The target is YlxQ, a putative ribosomal protein from Bacillota; the sequence may be a single domain of it.

Target sequence: MIGLAIKAGAAATGTAGCITKIKNNRIMLVFMADDCSKNTREKILSAVKNKNIEISEMFSKEQLGSIIGKEEISVIGISDKNFAKGISDKITEEN

Starting binder, a nanobody numbered straight along its chain: DVQLQASGGGSVQAGGSLRLSCVASQNIPFFILTGWYRQVPGSQRERVALIVIGIPHYAGSVEGRFTISRDNAKNSIYLQMNNLKPEDSAVYYCRARGKNDYWGQGTQVTVSS

The two are predicted to dock like this:
Amino acid sequence: MIGLAIKAGAAATGTAGCITKIKNNRIMLVFMADDCSKNTREKILSAVKNKNIEISEMFSKEQLGSIIGKEEISVIGISDKNFAKGISDKITEEN
Amino acid sequence: DVQLQASGGGSVQAGGSLRLSCVASQNIPFFILTGWYRQVPGSQRERVALIVIGIPHYAGSVEGRFTISRDNAKNSIYLQMNNLKPEDSAVYYCRARGKNDYWGQGTQVTVSS
């Protein structure tokens, strides 16, 4: 997994940051690590309830971290259409 | 566990149309990669059309002729294939991938000239 160029505000990282942007209708897609805690999972699912937001559980914390140049992370929220397209293209190429 | 059942294949003449269906036994919304691959004997399975993070992707050879869609309420993925060519003859496999990776059993498409 390679990192993507990120504009300021194109993605939210971490559970609290993602939830804030989800509530402000600034997130279109959430990556939630398949090995995140139950508590994290419950918080994210509650925040996206009744919103038009897709959730991915395709990646581990380590894999998600590599997307943003960190060792690991539990949640990444995508707010930018071009960034989402870039990730979609990358997943397609790797599959 | 998820089971994928592909259907809709058959024999048609060049220029014809077919619509493939793939029904999942459980909820597709948690699969961010869904779509169709195809394989001819002696070749590797190739991507045909995918929906990845809600965004459709098409192989260049089918773009403009094939349309992928997904109906989450019916747990179904569709491939509308128009203007079929003999080169489109293959076994078509549906796939749903998220945390786990599931494949359908395949459905044969045969296009005669």
């Amino acid at each position: 997994m390679i990192g993507l160029a990120i504009k300021a505000g194109a993605a939210a990282t971490g559970t609290a940051g993602c939830i804030t942007k989800i509530k402000n209708n600034r997130i279109m897609l959430v990556f939630m690590a398949d090995d995140c805690s139950k508590n994290t999972r419950e918080k994210i699912l509650s925040a996206v309830k009744n919103k038009n937001i897709e959730i991915s559980e395709m990646f581990s914390k380590e894999q998600l971290g590599s997307i943003i140049g960190k060792e690991e992370i539990s949640v990444i929220g995508i707010s930018d259409k071009n960034f989402a397209k870039g990730i979609s293209d990358k997943i397609t190429e790797e599959n | 566990d998820v089971q994928l059942q592909a259907s809709g294949g058959g024999s048609v003449q060049a220029g014809g149309s077919l619509r493939l269906s793939c029904v999942a036994s459980q909820n597709i919304p948690f699969f961010i990669l869904t779509g169709w691959y195809r394989q001819v004997p002696g070749s590797q399975r190739e991507r045909v059309a995918l929906i990845v993070i809600g965004i459709p992707h098409y192989a260049g050879s089918v773009e403009g002729r094939f349309t992928i869609s997904r109906d989450n309420a019916k747990n179904s993925i569709y491939l509308q294939m128009n203007n079929l060519k003999p080169e489109d003859s293959a076994v078509y496999y549906c796939r749903a991938r998220g945390k786990n990776d599931y494949w359908g059993q395949g459905t044969q498409v045969t296009v005669s000239s």

Everything here is computed: the structures are modelled, and each verdict comes from a prediction model's score for the interface, not from a laboratory assay.

The first round made three mutations: P to V at position 29 in CDR1, and I to P at 53 and H to R at 57, both in CDR2. Together they were expected to help, and became the working design. P29 had hardly met the target; V29 packed on target I55 and paired with it backbone to backbone. P53 kept L29, S88 and I91 of the target but gave up I87. H57 had hydrogen-bonded to target S88 and T92, while R57 kept S88 and added a salt bridge with D89, a likely gain from opposite charges, despite target K85 nearby. The three were not tested apart.

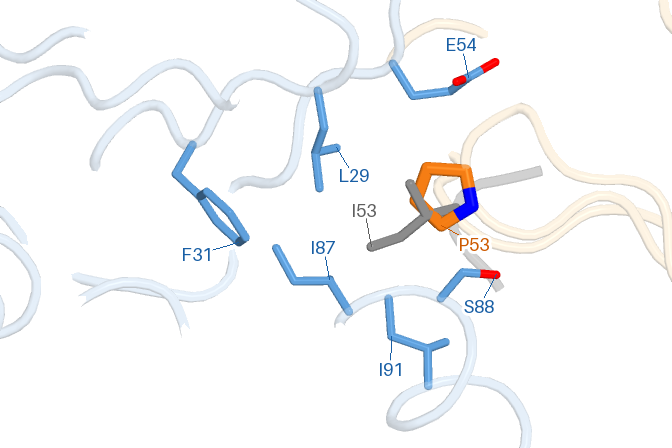
Close-up of I to P at position 53, near target residues L29, S88 and I91, with the old side chain gray, the new one orange and the target blue. These views use one predicted model apiece and draw its polar contacts as dashes; some don't hold up in repeat predictions, and the text doesn't count them.

The second round combined V to W at position 29, I to L at 55 in CDR2 and R to S at 95 in CDR3. It was expected to hurt badly, so the working design stayed. V29 lay on target I55, binder I55 touched K85 and S88, and R95 hydrogen-bonded to target N95. The variant's placement was too uncertain to read new contacts. Tryptophan is far bulkier than valine, and may not have fitted.

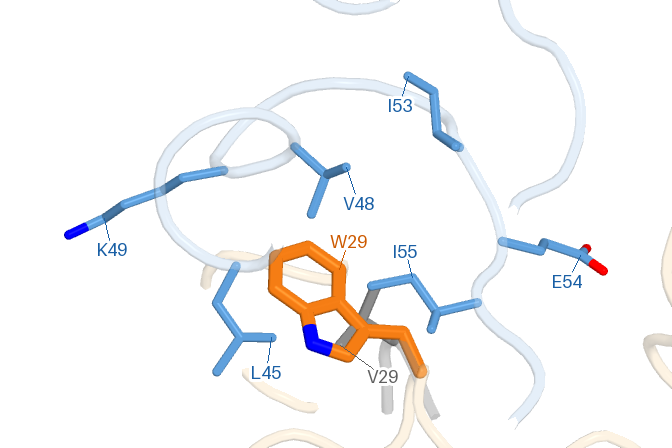
Close-up of V to W at position 29, near target residues L45, E54 and I55.

Next came V to P at position 29, F to R at 31 in CDR1 and R to I at 97 in CDR3. This trio, too, was expected to hurt badly and was dropped. V29 had its backbone pairing with target I55, F31 only grazed E54, and R97 hydrogen-bonded to target N95. No trustworthy pose emerged. Isoleucine's side chain cannot form hydrogen bonds, so the link to N95 was probably lost, though the blame can't be divided.

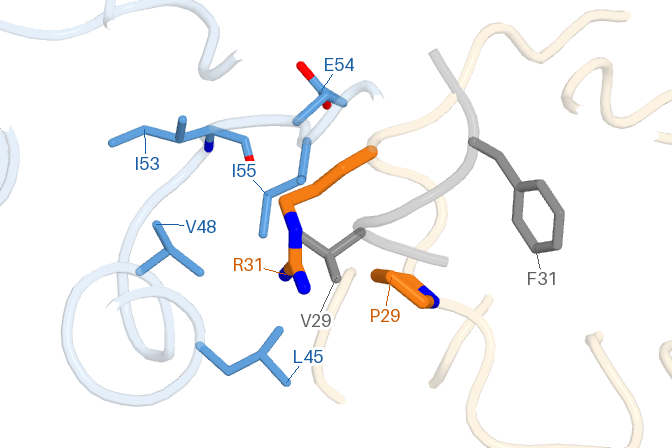
Close-up of V to P at position 29 and F to R at 31, laid onto the earlier design's pose, near target residues L45, E54 and I55.

Round four paired R to H at position 57 with K to Y at 99 in CDR3. The pair was expected to hurt, and the working design was unchanged. H57 regained its hydrogen bond to target T92 and kept the one to S88, but lost the salt bridge with D89, which may explain the drop. K99 had only brushed target D34 and E57, and Y99 held nothing steadily.

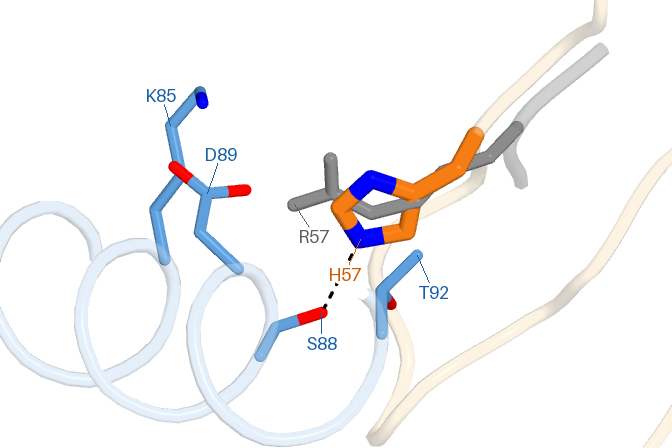
Close-up of R to H at position 57, near target residues K85, S88, D89 and T92.

Round five changed F to V at position 30 in CDR1, P to R at 53 and R to E at 95. The prediction was a large loss, and none was kept. F30 had covered target R41, L45, I55 and E57; P53 sat on L29, S88 and I91; R95 hydrogen-bonded to N95. The new pose was unreliable. Valine is much smaller than phenylalanine and probably covers less of that patch, but any of the three could be responsible.

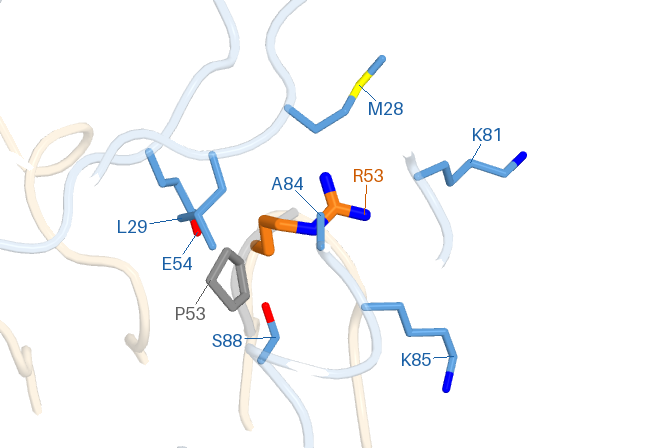
Close-up of P to R at position 53, near target residues L29, E54, K85 and S88.

Round six brought P to Q at position 53, R to E at 57 and R to Y at 97. It was expected to hurt badly, and the working design stood. Before, P53 lay on target L29, S88 and I91, R57 bridged to D89, and R97 bonded to N95. Again the model gave no dependable placement. E57 would set a negative charge near the negative D89, a likely source of repulsion.

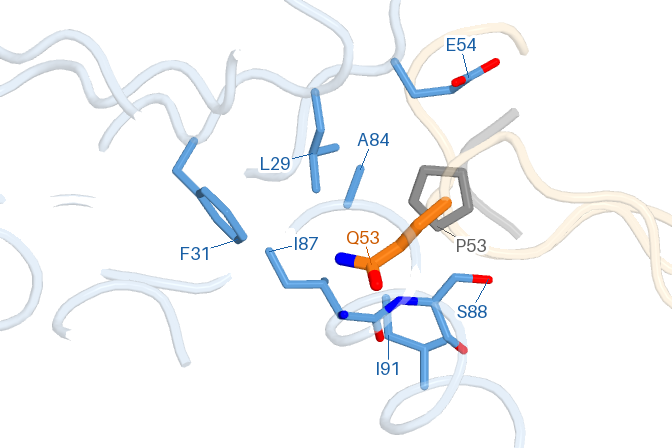
Close-up of P to Q at position 53, laid onto the earlier design's pose, near target residues L29, S88 and I91.

Round seven joined F to M at position 31 with R to H at 57. This pair was expected to help and became the working design. Both F31 and M31 only skimmed target E54. H57 again traded the D89 salt bridge for hydrogen bonds to S88 and T92, while framework residue N72 gained one to target E54. That extra bond may have contributed. Histidine had also appeared in the losing pair with Y99, so its effect seems to depend on its company.

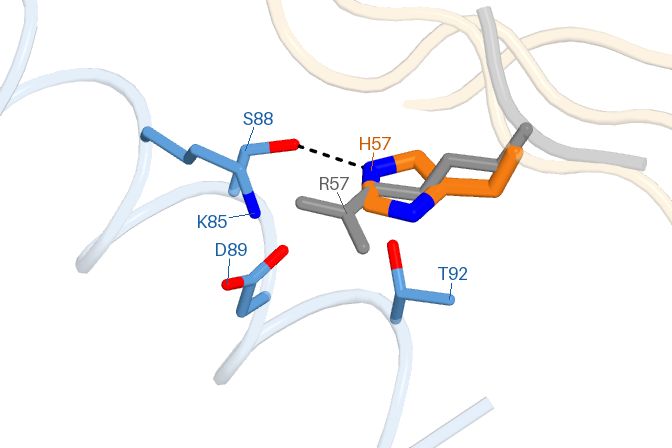
Close-up of R to H at position 57, near target residues K85, S88, D89 and T92.

Round eight tried I to Y at position 55 and H to R at 57. The prediction was a large loss, so both were discarded. Y55 kept target K85 but lost S88. R57 recovered the salt bridge with D89 yet lost its hydrogen bonds to S88 and T92, and N72 let go of E54. Tyrosine's larger, polar side chain may have disturbed this edge of the interface.

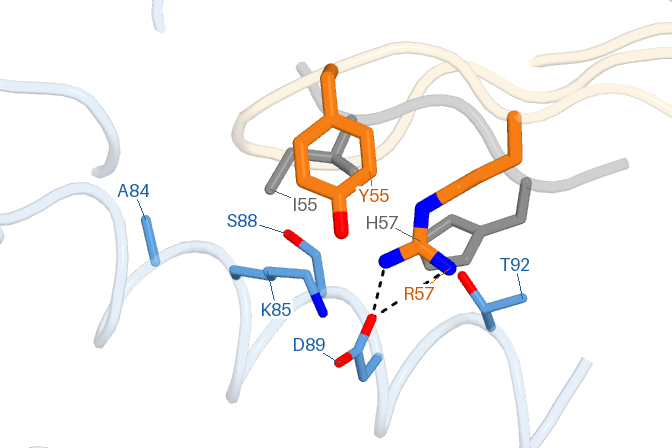
Close-up of H to R at position 57 and I to Y at 55, near target residues K85, S88, D89 and T92.

Round nine introduced V to Y at position 29, P to N at 53 and R to L at 97. It was expected to hurt badly and went no further. Y29 kept the backbone pairing with target I55 but not the side-chain packing. N53 held L29 but lost S88, and L97 merely grazed N95. Leucine cannot replace arginine's hydrogen bond there, which probably cost something.

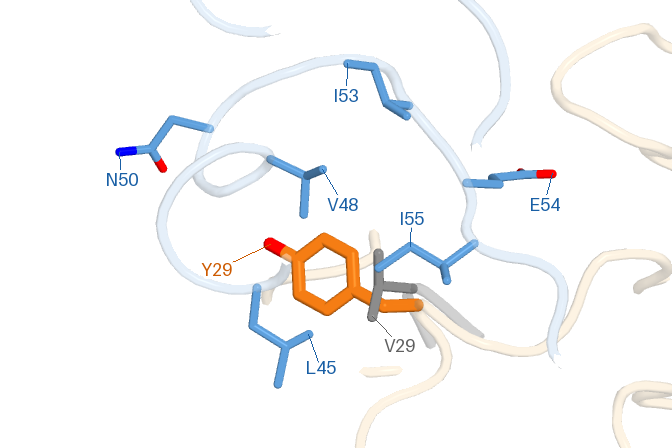
Close-up of V to Y at position 29, near target residues L45, I53, E54 and I55.

Round ten made two mutations, I to L at position 32 in CDR1 and G to Q at 54 in CDR2. They were expected to hurt, and the working design held. Yet L32 reached target L29, E54 and I91 as well as S56, which I32 had touched alone. Q54 replaced a backbone hydrogen bond to target E54 with one from its side chain. P53 moved off L29 and S88 onto E54. These contacts don't explain the loss.

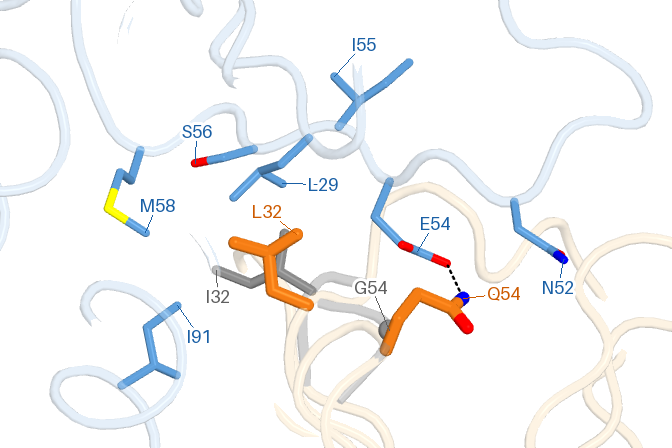
Close-up of I to L at position 32 and G to Q at 54, near target residues L29, E54, S56 and I91.

Round eleven set V to R at position 29 beside H to Y at 57. A large loss was predicted, and neither was adopted. R29 lost both the packing and the backbone pairing with target I55, bonding to the backbone of I53 instead. Y57 hydrogen-bonded to D89 but no longer to S88 or T92. A charged arginine is a poor stand-in for valine against greasy I55, a plausible part of the cost.

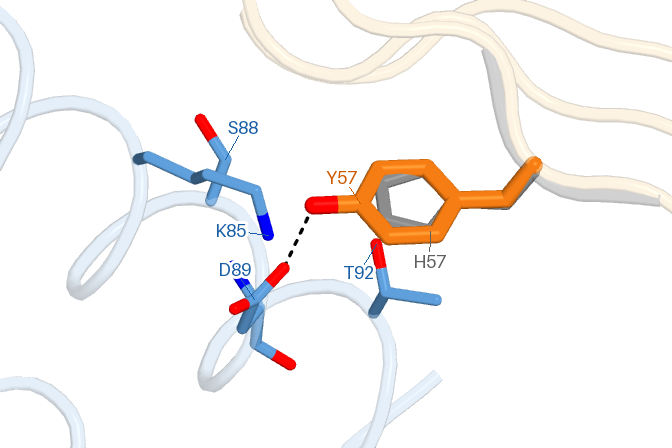
Close-up of H to Y at position 57, with the old binder laid onto the new pose, near target residues K85, S88, D89 and T92.

Round twelve swapped F to I at position 30 and I to T at 32. The pair was expected to hurt, leaving the working design as it was. F30 had spread over target M32, R41, L45, I55 and E57; I30 touched only E57. T32 did gain hydrogen bonds to S56 and to the backbone of E57. The loss of a broad aromatic side chain may have outweighed them.

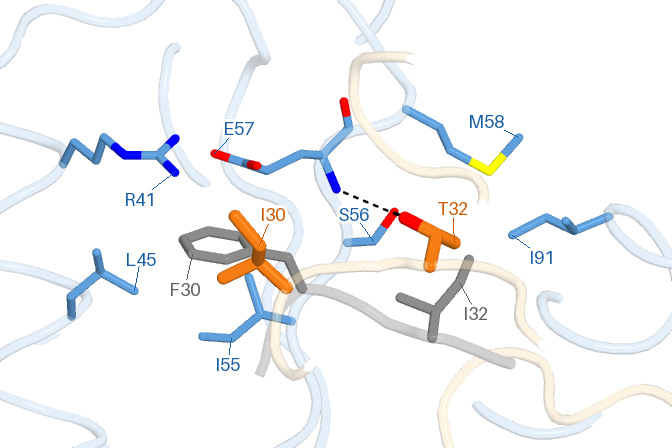
Close-up of I to T at position 32 and F to I at 30, near target residues R41, L45, S56 and E57.

Round thirteen changed V to I at position 52 in CDR2, I to L at 55 and R to S at 97. It was expected to hurt badly and was set aside. I52 still packed on target S88 and I91 but lost its backbone hydrogen bond to S88. L55 kept only K85, and S97 touched nothing steadily. Serine is much shorter than arginine, so it probably could not reach N95.

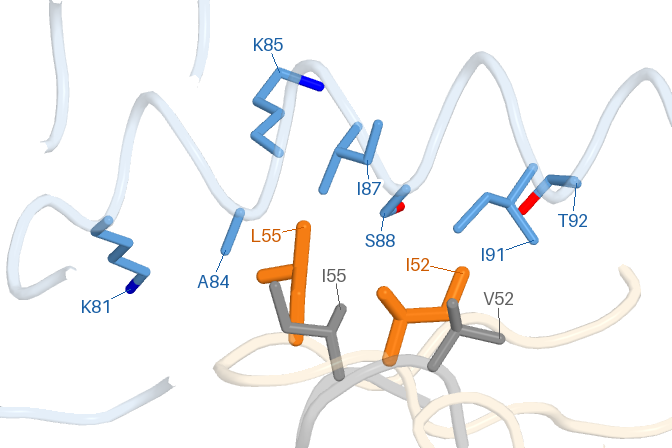
Close-up of V to I at position 52 and I to L at 55, near target residues K85, S88, I91 and T92.

Round fourteen put M in place of F at position 30 and Y in place of L at 50 in CDR2. The prediction was a large loss, and the working design remained. F30 had its wide contact with target M32, R41, L45, I55 and E57, whereas L50 only grazed T92. The new pose could not be trusted. Methionine lacks phenylalanine's ring, which may matter here, but Y50 could equally be at fault.

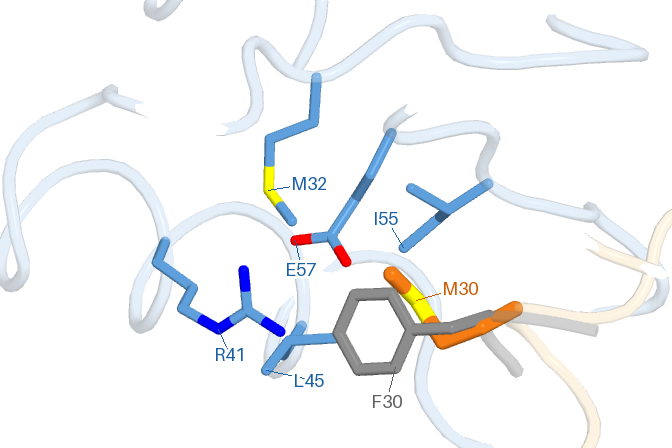
Close-up of F to M at position 30, near target residues R41, L45, I55 and E57.

Round fifteen combined I to L at position 32, G to Q at 54 and H to R at 57. The trio was expected to help and became the working design. L32 and Q54 met the target much as in round ten, with Q54 also touching N52. The only difference from that losing pair is R57, so arginine made the difference in this setting. It held S88 by a hydrogen bond and D89 by a salt bridge, where opposite charges probably help. The gain came even though R95 lost its bond to N95.

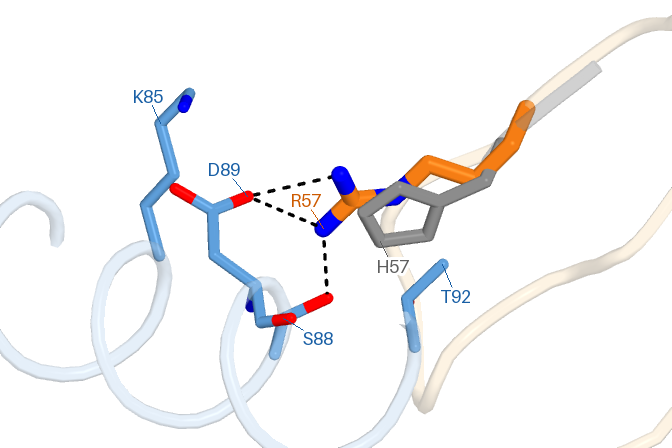
Close-up of H to R at position 57, near target residues K85, S88, D89 and T92.

Round sixteen tested P to L at position 56 in CDR2 and N to R at 100 in CDR3. They were expected to hurt and were not kept. None of these residues, old or new, touched the target steadily. Elsewhere, R57 lost its hydrogen bond to S88 and L32 lost L29. Replacing rigid proline may have loosened the loop, though N100R could also have contributed.

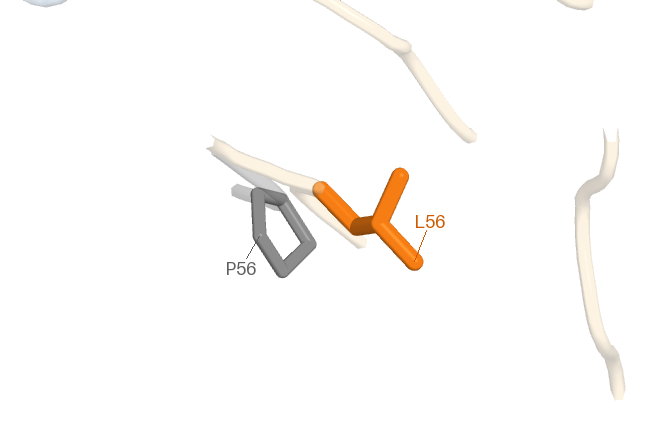
Close-up of P to L at position 56, with no target residue close enough to be drawn.

Round seventeen made F to W at position 30, P to R at 53 and K to Q at 99. It was expected to hurt badly, and the working design carried on. F30 covered target R41, L45, I55 and E57, P53 touched E54, and K99 touched E57. No new contacts could be read with confidence. Tryptophan keeps the aromatic character but is larger, so size may be the trouble.

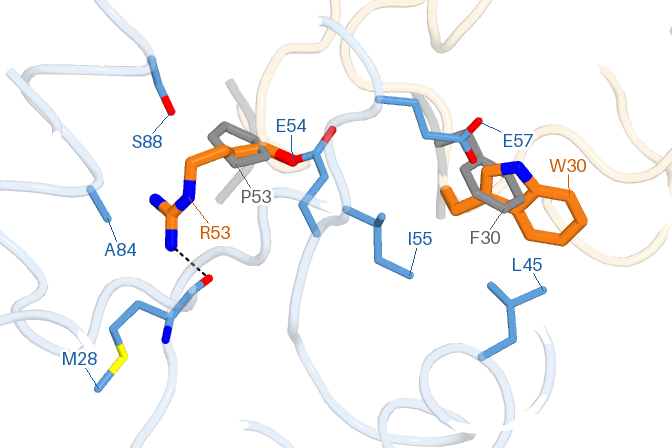
Close-up of F to W at position 30 and P to R at 53, near target residues L45, E54, I55 and E57.

Round eighteen changed F to A at position 30, P to I at 53 and R to Y at 97. A large loss was predicted, and all three were dropped. I53 gained target L29, I87, S88 and I91, and Y97 packed on N95 without R97's hydrogen bond. A30, however, kept only E57, and V29 lost its hold on I55. Alanine is probably too small to cover F30's patch.

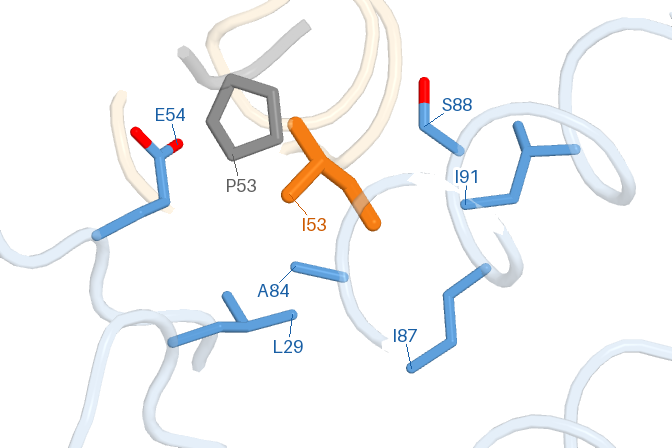
Close-up of P to I at position 53, near target residues L29, I87, S88 and I91.

Round nineteen placed R for F at position 30, H for M at 31 and S for P at 53. It was expected to hurt badly, and the working design was retained. F30 still covered R41, L45, I55 and E57, while M31 and P53 met only E54. The variant had no reliable pose. An arginine at 30 would bring positive charge near target R41, a possible source of repulsion.

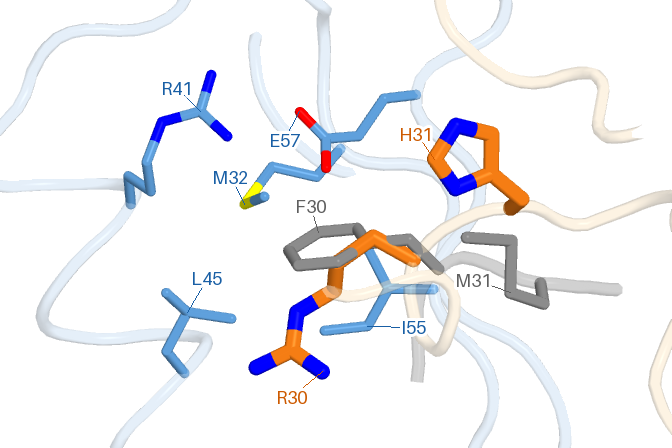
Close-up of F to R at position 30 and M to H at 31, near target residues R41, L45, I55 and E57.

The best design overall is therefore the one from round fifteen, predicted to be far better than the start. It carries V29, M31, L32, P53, Q54 and R57.

Final sequence: DVQLQASGGGSVQAGGSLRLSCVASQNIVFMLLTGWYRQVPGSQRERVALIVPQIPRYAGSVEGRFTISRDNAKNSIYLQMNNLKPEDSAVYYCRARGKNDYWGQGTQVTVSS

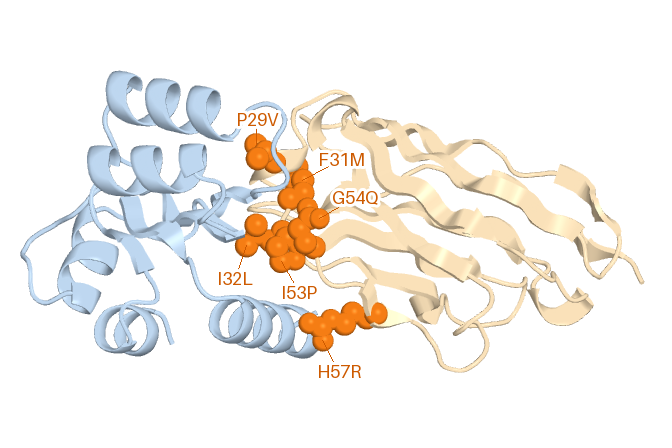
The whole final complex, with the target pale blue, the binder pale orange and the side chains that differ from the start shown as orange spheres.

For this target, the predictions favor a phenylalanine at position 30, spread over R41, L45, I55 and E57. Smaller, larger and charged replacements all came out worse, though always alongside other mutations. At 29, they favor compact, greasy valine against target I55; proline, tryptophan, tyrosine and arginine appeared only in losing sets. Leucine at 32 and glutamine at 54 suit the area around target E54 when arginine sits at 57.

Position 57 wants a side chain that can hydrogen-bond to S88. Arginine adds a salt bridge with D89, while histidine also featured in a gain; glutamate and tyrosine are better avoided. Proline is the safer choice at 53, and arginine at 97, where it can bond to target N95, but neither was tested alone. V52 and I55 are also best left in place, with the same caution. Finally, a residue that doesn't touch the target, such as P56, is not automatically free to change.